Scientist: The target is a bacterial tRNA-specific adenosine deaminase, an enzyme that converts adenosine to inosine in tRNA. Its sequence is: MSLDALTEPDRRWMKKALREAERAFEAGEVPVGAVVVQHDESGSDGDSKNGRSAGQSSDGRLVGRGQNRVEALDDPTAHAEMLALTAASETLGRRRLTDCTLYVTLEPCPMCAGALVQARLGRLVFGAFDEKAGAASTLYQIPQDERLNHRVEVTSGLEEERAAGLLQAFFQKQRA

The starting binder is a nanobody: EVQLVESGGGLVQAGGSLRLSCVASGIIISDNLLAWYRQPPGNERDWVATILKKVIAYADSVKGRFTVSRDNAKNTLYLQMNSLEPEDTATYYCWDHTNDIWGQGTLVTVSS

Backbone model:
């Protein structure tokens, strides 16, 4: 049995989200990064399921990425998740992302959690928990709320220490 | 083989200084997000400082006393520790966040 095989694609995609978070850190933004990955449902457009890996083609395809850009855009809603979802919808030419996973380094706030439901996202994977605004576990469970018209599968805590450490460094610097 | 090796720890009296080094081998660290952490005896590991290119952040407890720097030609991260206090006693670790690699640590003991 290989535990790495069950989580290895998720770890690889979260590493890409972490790289986006590092770019946000360098740019003076809250260091949150996100990627959206489409999983091949076999036979959709017929061109993205192959050629990905040495004998393993089920990892998915990167269709959107984002990093926090609130300061750069003077836009309080320019969170990594929002930018990644917009990019994914543009890449796929559709508004519903049911075959997609969003990997994000920080638990989505209420705005972004609602956006996941609106996008009909299949799965959310997040790193660090957000004590102040977390809406996928900590304060609220918006993506999982059965009263809404869509439920998102949620996995939490992947690469939590790396994600949290970057946030800690950023907020310590800002308080100085 | 990929590894980070810390050195420069030791015993020093309060008010003294030490410089820690973290030498990387098997990877190039020049563009990576790097950090120093420390673990006081019997306590959890605490963040000390982070550097990515020219962006540097320090924990409040060390600000003004510690300076992080990097020598890309030597593939080495430094921590200059001045005005040391007994509360700075800990094992100090370097961390390459980008690759998620930790060093083995170097012990710093500050006596009063």
């Amino acid at each position: 049995m290989s535990l790495d095989a069950l989580t290895e694609p998720d770890r690889r995609w979260m590493k890409k989200a972490l790289r986006e978070a590092e770019r946000a850190f360098e740019a003076g933004e809250v260091p949150v990064g996100a990627v959206v990955v489409q999983h091949d449902e076999s036979g959709s457009d017929g061109d993205s399921k192959n050629g990905r890996s040495a004998g393993q083609s089920s990892d998915g395809r990167l269709v959107g990425r984002g990093q926090n850009r609130v300061e750069a855009l003077d836009d309080p809603t320019a969170h990594a998740e929002m930018l990644a979802l917009t990019a994914a919808s543009e890449t796929l030419g559709r508004r519903r992302l049911t075959d997609c996973t969003l990997y994000v380094t920080l638990e989505p706030c209420p705005m972004c959690a609602g956006a996941l439901v609106q996008a009909r996202l299949g799965r959310l994977v997040f790193g660090a928990f957000d004590e102040k605004a977390g809406a996928a576990s900590t304060l609220y469970q918006i993506p999982q709320d059965e009263r809404l018209n869509h439920r998102v599968e949620v996995t939490s805590g992947l690469e939590e220490e790396r994600a949290a450490g970057l946030l800690q460094a950023f907020f310590q610097k800002q308080r100085a | 083989e990929v590894q980070l090796v810390e050195s420069g720890g030791g015993l020093v009296q309060a008010g003294g200084s030490l410089r820690l080094s973290c030498v990387a081998s098997g990877i190039i660290i020049s563009d990576n997000l790097l950090a120093w952490y420390r673990q006081p005896p019997g306590n959890e590991r605490d963040w000390v400082a982070t550097i990515l290119k020219k962006v540097i952040a320090y924990a409040d407890s060390v600000k003004g006393r510690f300076t992080v720097s990097r020598d890309n030609a030597k593939n080495t991260l430094y921590l200059q520790m001045n005005s040391l206090e007994p509360e700075d006693t800990a094992t100090y670790y370097c961390w390459d966040h980008t690759n998620d690699i930790w060093g083995q640590g170097t012990l710093v003991t500050v006596s009063s």

Where does it sit?

Colleague: Mainly across two helical stretches of the target. One presents Glu22, Phe25 and Glu26, and the other Arg162, Leu166, Ala169 and Lys173. The nanobody's CDR1 and CDR2 loops cover Phe25, CDR3 lies against Arg162, and the framework reaches Gln172 and Arg175. Numbering is sequential along each chain, not by an antibody scheme. All structures and binding effects here are computed, not measured.

Scientist: What happens with Leu52Phe, His97Trp and Asn99Asp together?

Colleague: The predicted effect is positive, and this mutant becomes the current lead. In CDR3, His97 hydrogen-bonds to the target's Glu22. Trp97 gives up that bond but keeps touching Glu22 and Arg162 while reaching Leu18 and Leu166. In CDR2, Phe52 meets the same target residues as leucine, Glu22, Phe25 and Glu26, and position 99 stays peripheral. Wider nonpolar contact may help, but this mutant cannot divide the credit.

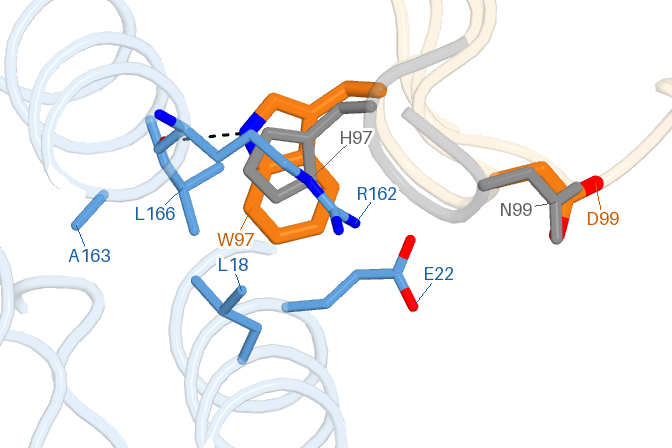
His97Trp and Asn99Asp near the target's Leu18, Glu22, Arg162 and Leu166, with old side chains gray, new ones orange and target residues blue. The close-ups each come from a single predicted structure, whose polar contacts are dashed; the discussion ignores those that don't recur across predictions.

Scientist: What about Leu33Tyr in CDR1?

Colleague: Its predicted effect is strongly negative. Leu33 nestles against the target's Phe25 and Leu166, whereas the tyrosine mutant cannot be placed reliably. A bulky ring with a hydroxyl probably fits this nonpolar spot poorly.

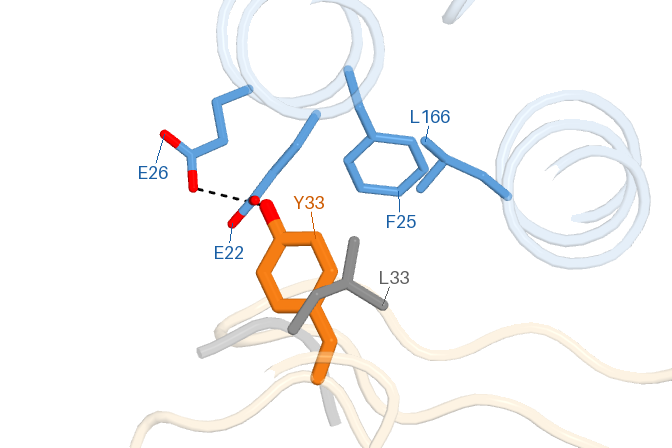
Leu33Tyr beside the target's Glu22, Phe25, Glu26 and Leu166.

Scientist: And Tyr58Arg in CDR2?

Colleague: The predicted effect is neutral, so the current lead stays. Either side chain only grazes the target's Gln172. Elsewhere, the binder's Arg45 gains a salt bridge to the target's Glu161, with no evident benefit.

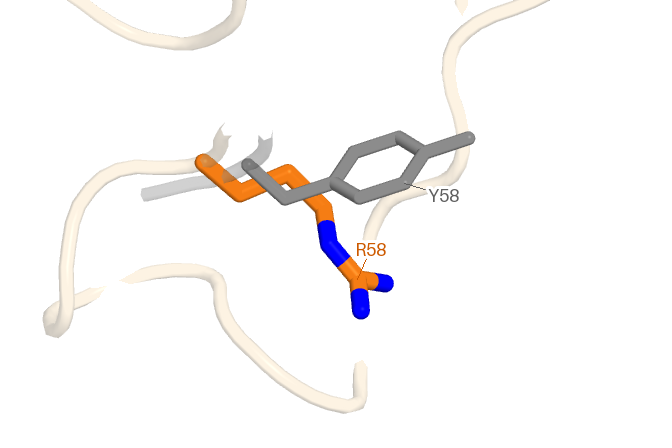
Tyr58Arg, with no target residue close enough to be drawn.

Scientist: How do Leu33Ile, Ile56Gly and Tyr58Phe fare together?

Colleague: They have a negative predicted effect. Ile33 keeps leucine's contacts and adds the target's Glu22, while CDR2 positions 56 and 58 hardly touch the target before or after. However, the binder's Lys53 loses its salt bridge to Glu26, and Phe52 loses Glu22. Glycine might loosen the loop, though no substitution is isolated.

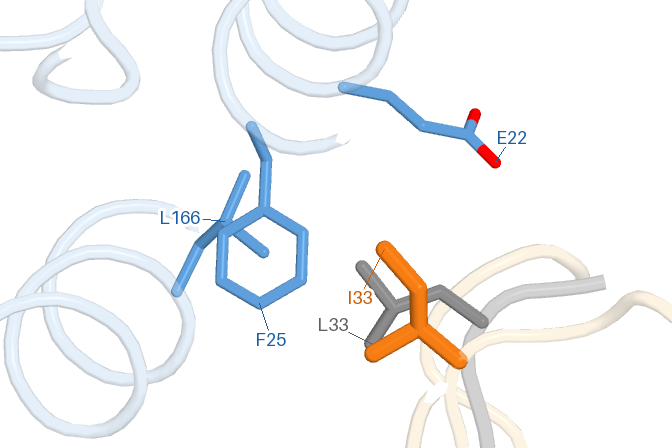
Leu33Ile beside the target's Glu22, Phe25 and Leu166.

Scientist: What does Leu33Phe do alone?

Colleague: The predicted effect is negative. The ring retains the target's Phe25 and Leu166 and adds Ala169, but the binder's Lys53 rests less closely against Glu26. Extra bulk may nudge CDR2 aside.

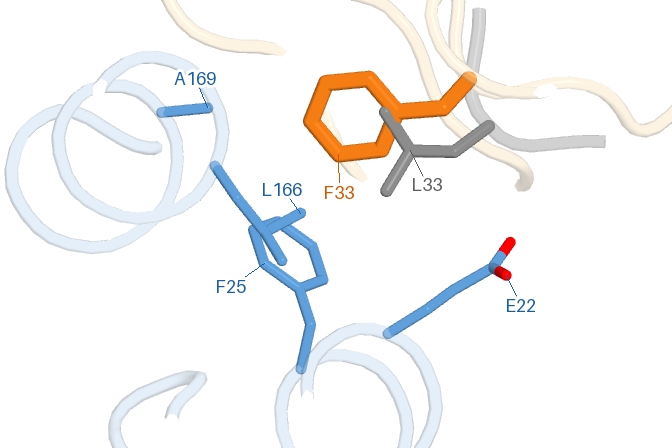
Leu33Phe among the target's Glu22, Phe25, Leu166 and Ala169.

Scientist: Suppose we combine Thr50Ile, Phe52Arg and Asp100Gln.

Colleague: The predicted effect is sharply negative, and no dependable complex emerges. In the current lead, CDR2's Thr50 touches the target's Ala169, Phe52 covers Phe25, and CDR3's Asp100 lies against Arg162. Arginine at 52 could in principle pair with the nearby glutamates, but it sacrifices an aromatic contact. Any of the substitutions could be responsible.

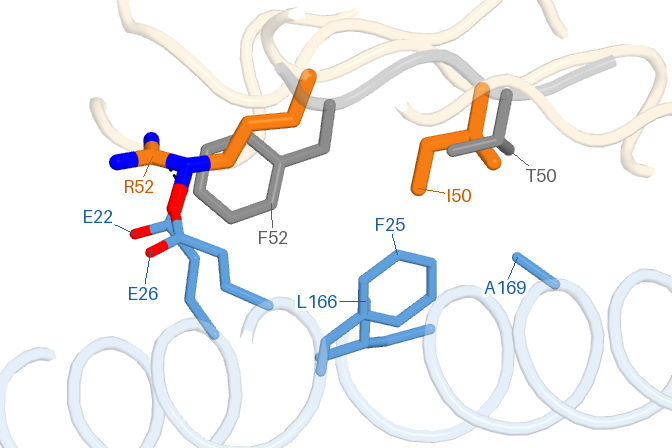
Phe52Arg and Thr50Ile near the target's Glu22, Phe25, Glu26 and Ala169.

Scientist: And Asp100Ser by itself?

Colleague: That has a large negative predicted effect. Serine removes a negative charge near the target's Glu159 and still touches Arg162. Yet the binder's Thr98 loses its hydrogen bond to Glu22, and Leu33 loses Leu166. Serine may be too small to hold CDR3 in place.

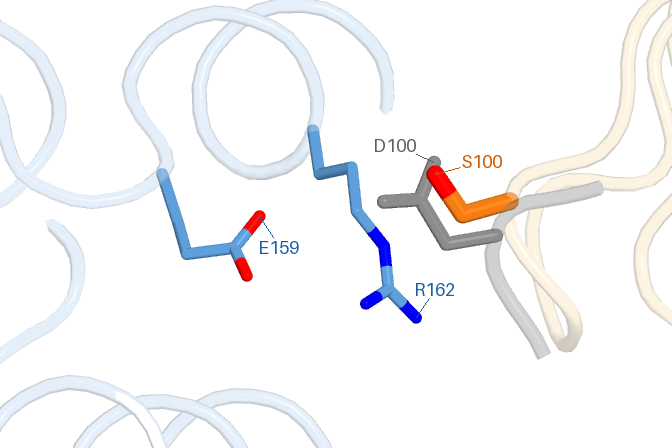
Asp100Ser near the target's Glu159 and Arg162.

Scientist: What follows from Leu33Val, Phe52Leu and Asp99Asn?

Colleague: A negative predicted effect. Val33 touches the target's Glu22 instead of Phe25 and Leu166, Leu52 no longer reaches Glu22, and Asn99 has no lasting contact. The binder's Thr98 also loses its hydrogen bond to Glu22. Thinner coverage around Phe25 is plausible, but the causes are entangled.

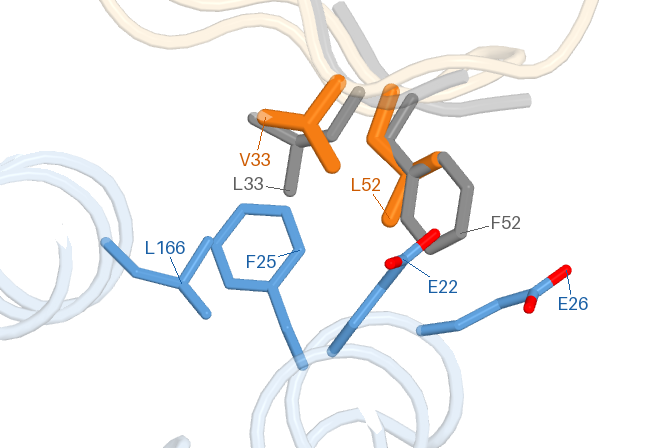
Phe52Leu and Leu33Val near the target's Glu22, Phe25, Glu26 and Leu166.

Scientist: How about Asp100Asn?

Colleague: Here the predicted effect is positive, and Asn100 joins the current lead. It keeps aspartate's contact with the target's Arg162 without putting a like charge beside Glu159. Serine removes that charge too, so the gain probably also depends on preserving aspartate's size and shape.

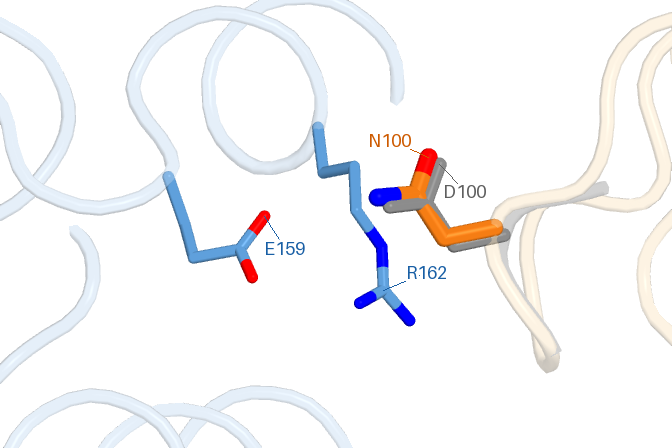
Asp100Asn near the target's Glu159 and Arg162.

Scientist: Take Leu33Ser, Lys53Glu and Thr98Leu together.

Colleague: Their predicted effect is heavily negative, leaving the binder's placement uncertain. Serine removes the nonpolar cover of the target's Phe25 and Leu166, glutamate replaces Glu26's salt-bridge partner with a like charge, and leucine lacks the hydroxyl that bonds to Glu22. Each could plausibly contribute.

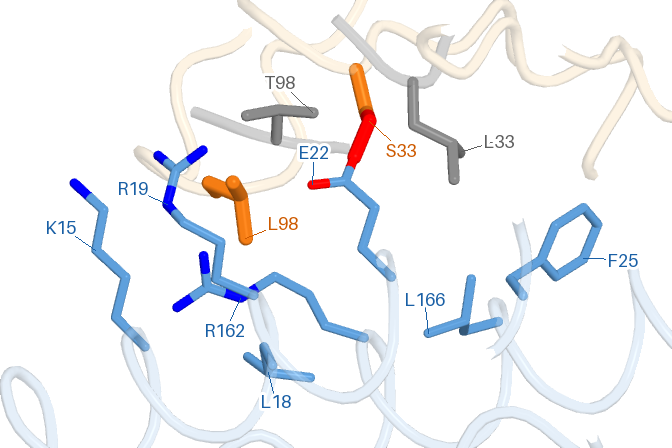
Thr98Leu and Leu33Ser near the target's Arg19, Glu22, Phe25, Arg162 and Leu166.

Scientist: What about Thr98Phe in CDR3?

Colleague: The predicted effect is strongly negative. Thr98 hydrogen-bonds to the target's Glu22 and, through its backbone, to Arg19 and Arg162. Phenylalanine keeps only the Arg162 bond and leans on Lys15 and Arg19, while the binder's Trp95 loses Glu161. The new ring contacts apparently do not repay those losses.

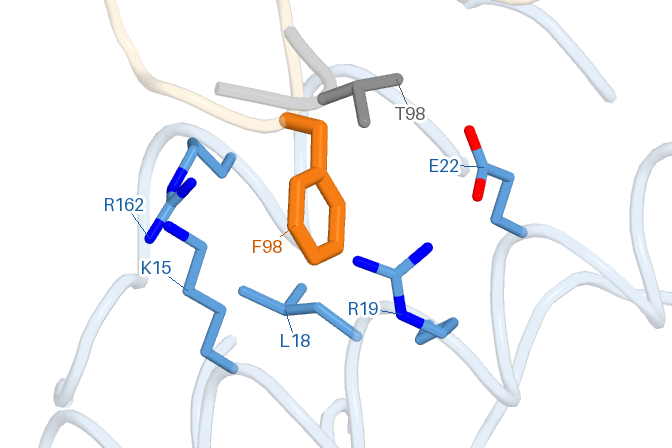
Thr98Phe near the target's Lys15, Arg19, Glu22 and Arg162.

Scientist: And Val55Ile in CDR2?

Colleague: Its predicted effect is positive, making this the current lead. Valine touches the target's Phe25 and Lys173, and isoleucine keeps both while reaching Glu26. One extra carbon seems to fill space where the two helical stretches meet.

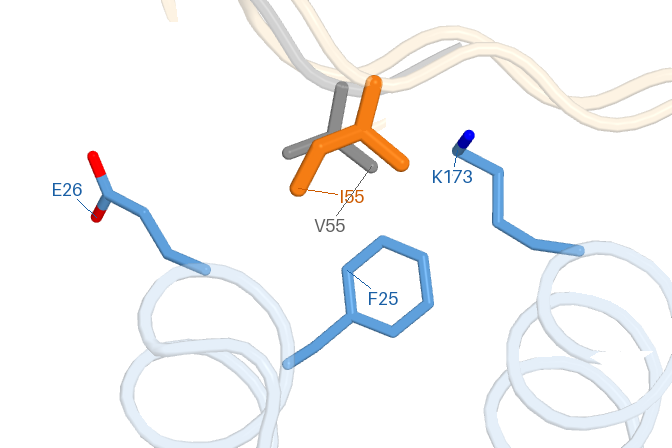
Val55Ile beside the target's Phe25, Glu26 and Lys173.

Scientist: What does Ile28Ser do in CDR1?

Colleague: The predicted effect is negligible, and Ile28 stays. Neither side chain makes lasting contact with the target, which probably explains the tolerance.

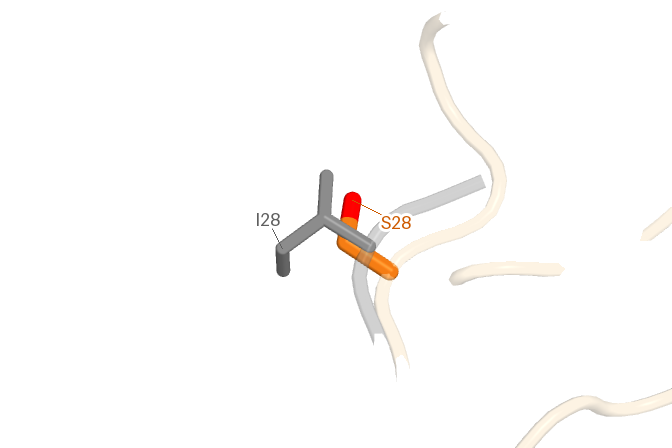
Ile28Ser, with no target residue near enough to be drawn.

Scientist: And Leu33Val alone?

Colleague: It has a neutral predicted effect, so the current lead keeps leucine. Valine trades the target's Phe25 and Leu166 for Glu22, and the binder's Thr98 loses its Glu22 hydrogen bond. The contacts don't explain why this costs so little. It hints that the earlier valine mutant suffers from its changes at 52 or 99, although the background differs.

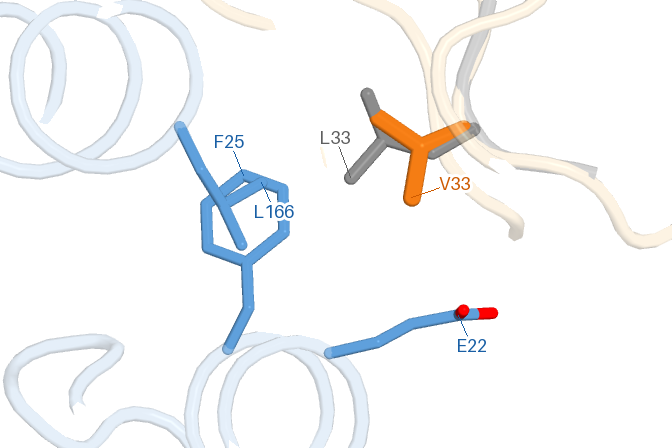
Leu33Val near the target's Glu22, Phe25 and Leu166.

Scientist: What if Leu33Val comes with Lys54Glu and Thr98Phe?

Colleague: The predicted effect is neutral, and none is carried forward. Val33 touches the target's Glu22 and Leu166, and CDR2 position 54 stays off the interface. Phe98 again swaps the Glu22 bond for Lys15 and Arg19, and the binder's Trp97 loses a backbone hydrogen bond to Arg162. The cost of Phe98 evidently depends on context, for reasons the contacts leave unclear.

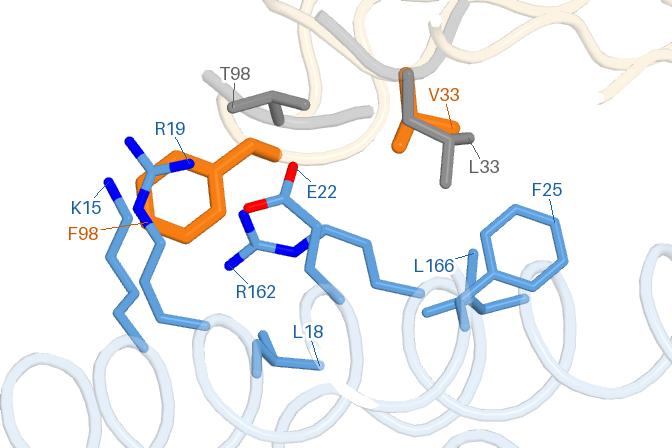
Thr98Phe and Leu33Val near the target's Lys15, Arg19, Glu22, Arg162 and Leu166.

Scientist: How does Lys53Tyr fare?

Colleague: Its predicted effect is markedly negative. Tyrosine still rests against the target's Glu26 but cannot form lysine's salt bridge. That suggests the positive charge matters more than contact alone.

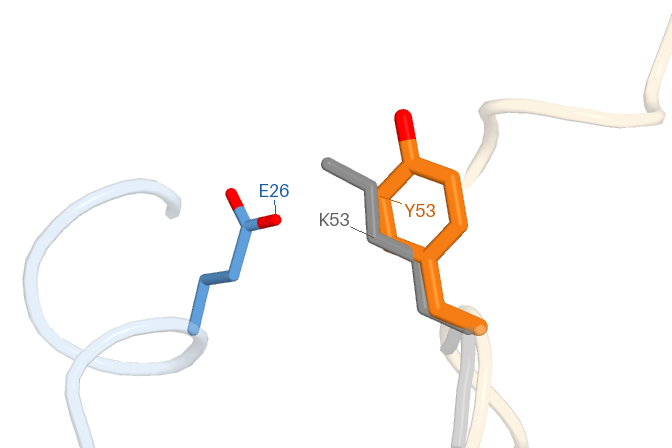
Lys53Tyr beside the target's Glu26.

Scientist: What happens with Trp97His?

Colleague: The predicted effect is large and negative. Histidine regains the hydrogen bond to the target's Glu22 and keeps Arg162 and Leu166, but misses Leu18. The binder's Phe52 also loses Glu26, and Trp95 loses Glu161. This reversal isolates position 97, where a broad ring appears to be worth more than the hydrogen bond.

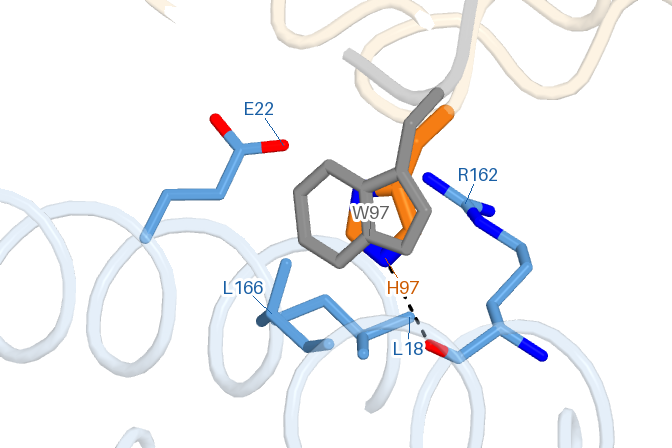
Trp97His among the target's Leu18, Glu22, Arg162 and Leu166.

Scientist: And Thr50Val?

Colleague: It gives a negative predicted effect. The two side chains are similar in shape and both touch the target's Ala169, but the binder's Leu33 loses Leu166. Threonine's hydroxyl may help organize its neighbors, though the contacts don't establish that.

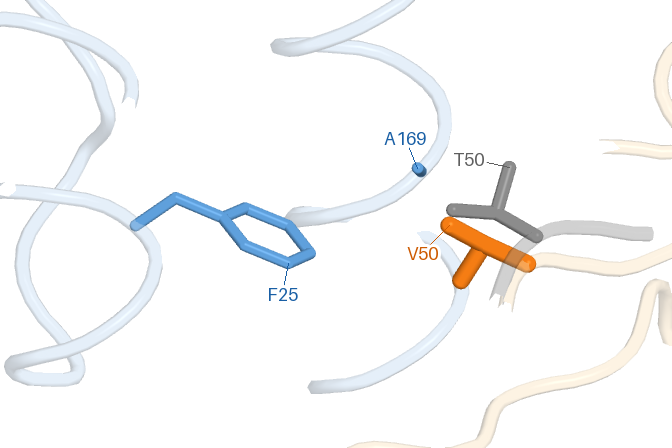
Thr50Val near the target's Phe25 and Ala169.

Scientist: Which design comes out best overall?

Colleague: The one carrying Leu52Phe, Val55Ile, His97Trp, Asn99Asp and Asp100Asn. Its predicted binding is far better than the start's, and its interface is modelled with confidence. Its sequence is: EVQLVESGGGLVQAGGSLRLSCVASGIIISDNLLAWYRQPPGNERDWVATIFKKIIAYADSVKGRFTVSRDNAKNTLYLQMNSLEPEDTATYYCWDWTDNIWGQGTLVTVSS

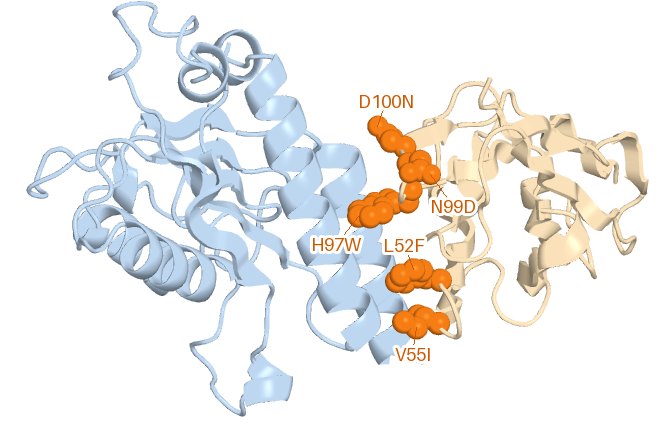
The final complex, with the target pale blue, the binder pale orange and side chains that differ from the start as orange spheres.

Scientist: So what does this target want from a binder?

Colleague: The predictions favor nonpolar cover for its two helical stretches, with well-placed polar partners around it. The binder's Trp97 spans the target's Leu18, Glu22, Arg162 and Leu166. Around the target's Phe25, they favor isoleucine at binder position 55 and a medium aliphatic side chain at 33. Phe52 lies there too, though its own benefit is never isolated.

Among the binder's polar residues, they favor Lys53 opposite Glu26, neutral Asn100 near Glu159 and Arg162, and Thr50 against Ala169. Thr98, bonded to Glu22, is the safer choice at its position. The binder's Trp47, Asp60 and Trp95 complete the interface at Gln172, Arg175 and Arg162 respectively, but are never varied.

The predictions argue against aromatic rings at binder position 33, losing the positive charge at 53, histidine at 97, valine at 50, and aspartate or serine at 100. The substitutions made alone at the outlying positions 28 and 58 offer no predicted gain.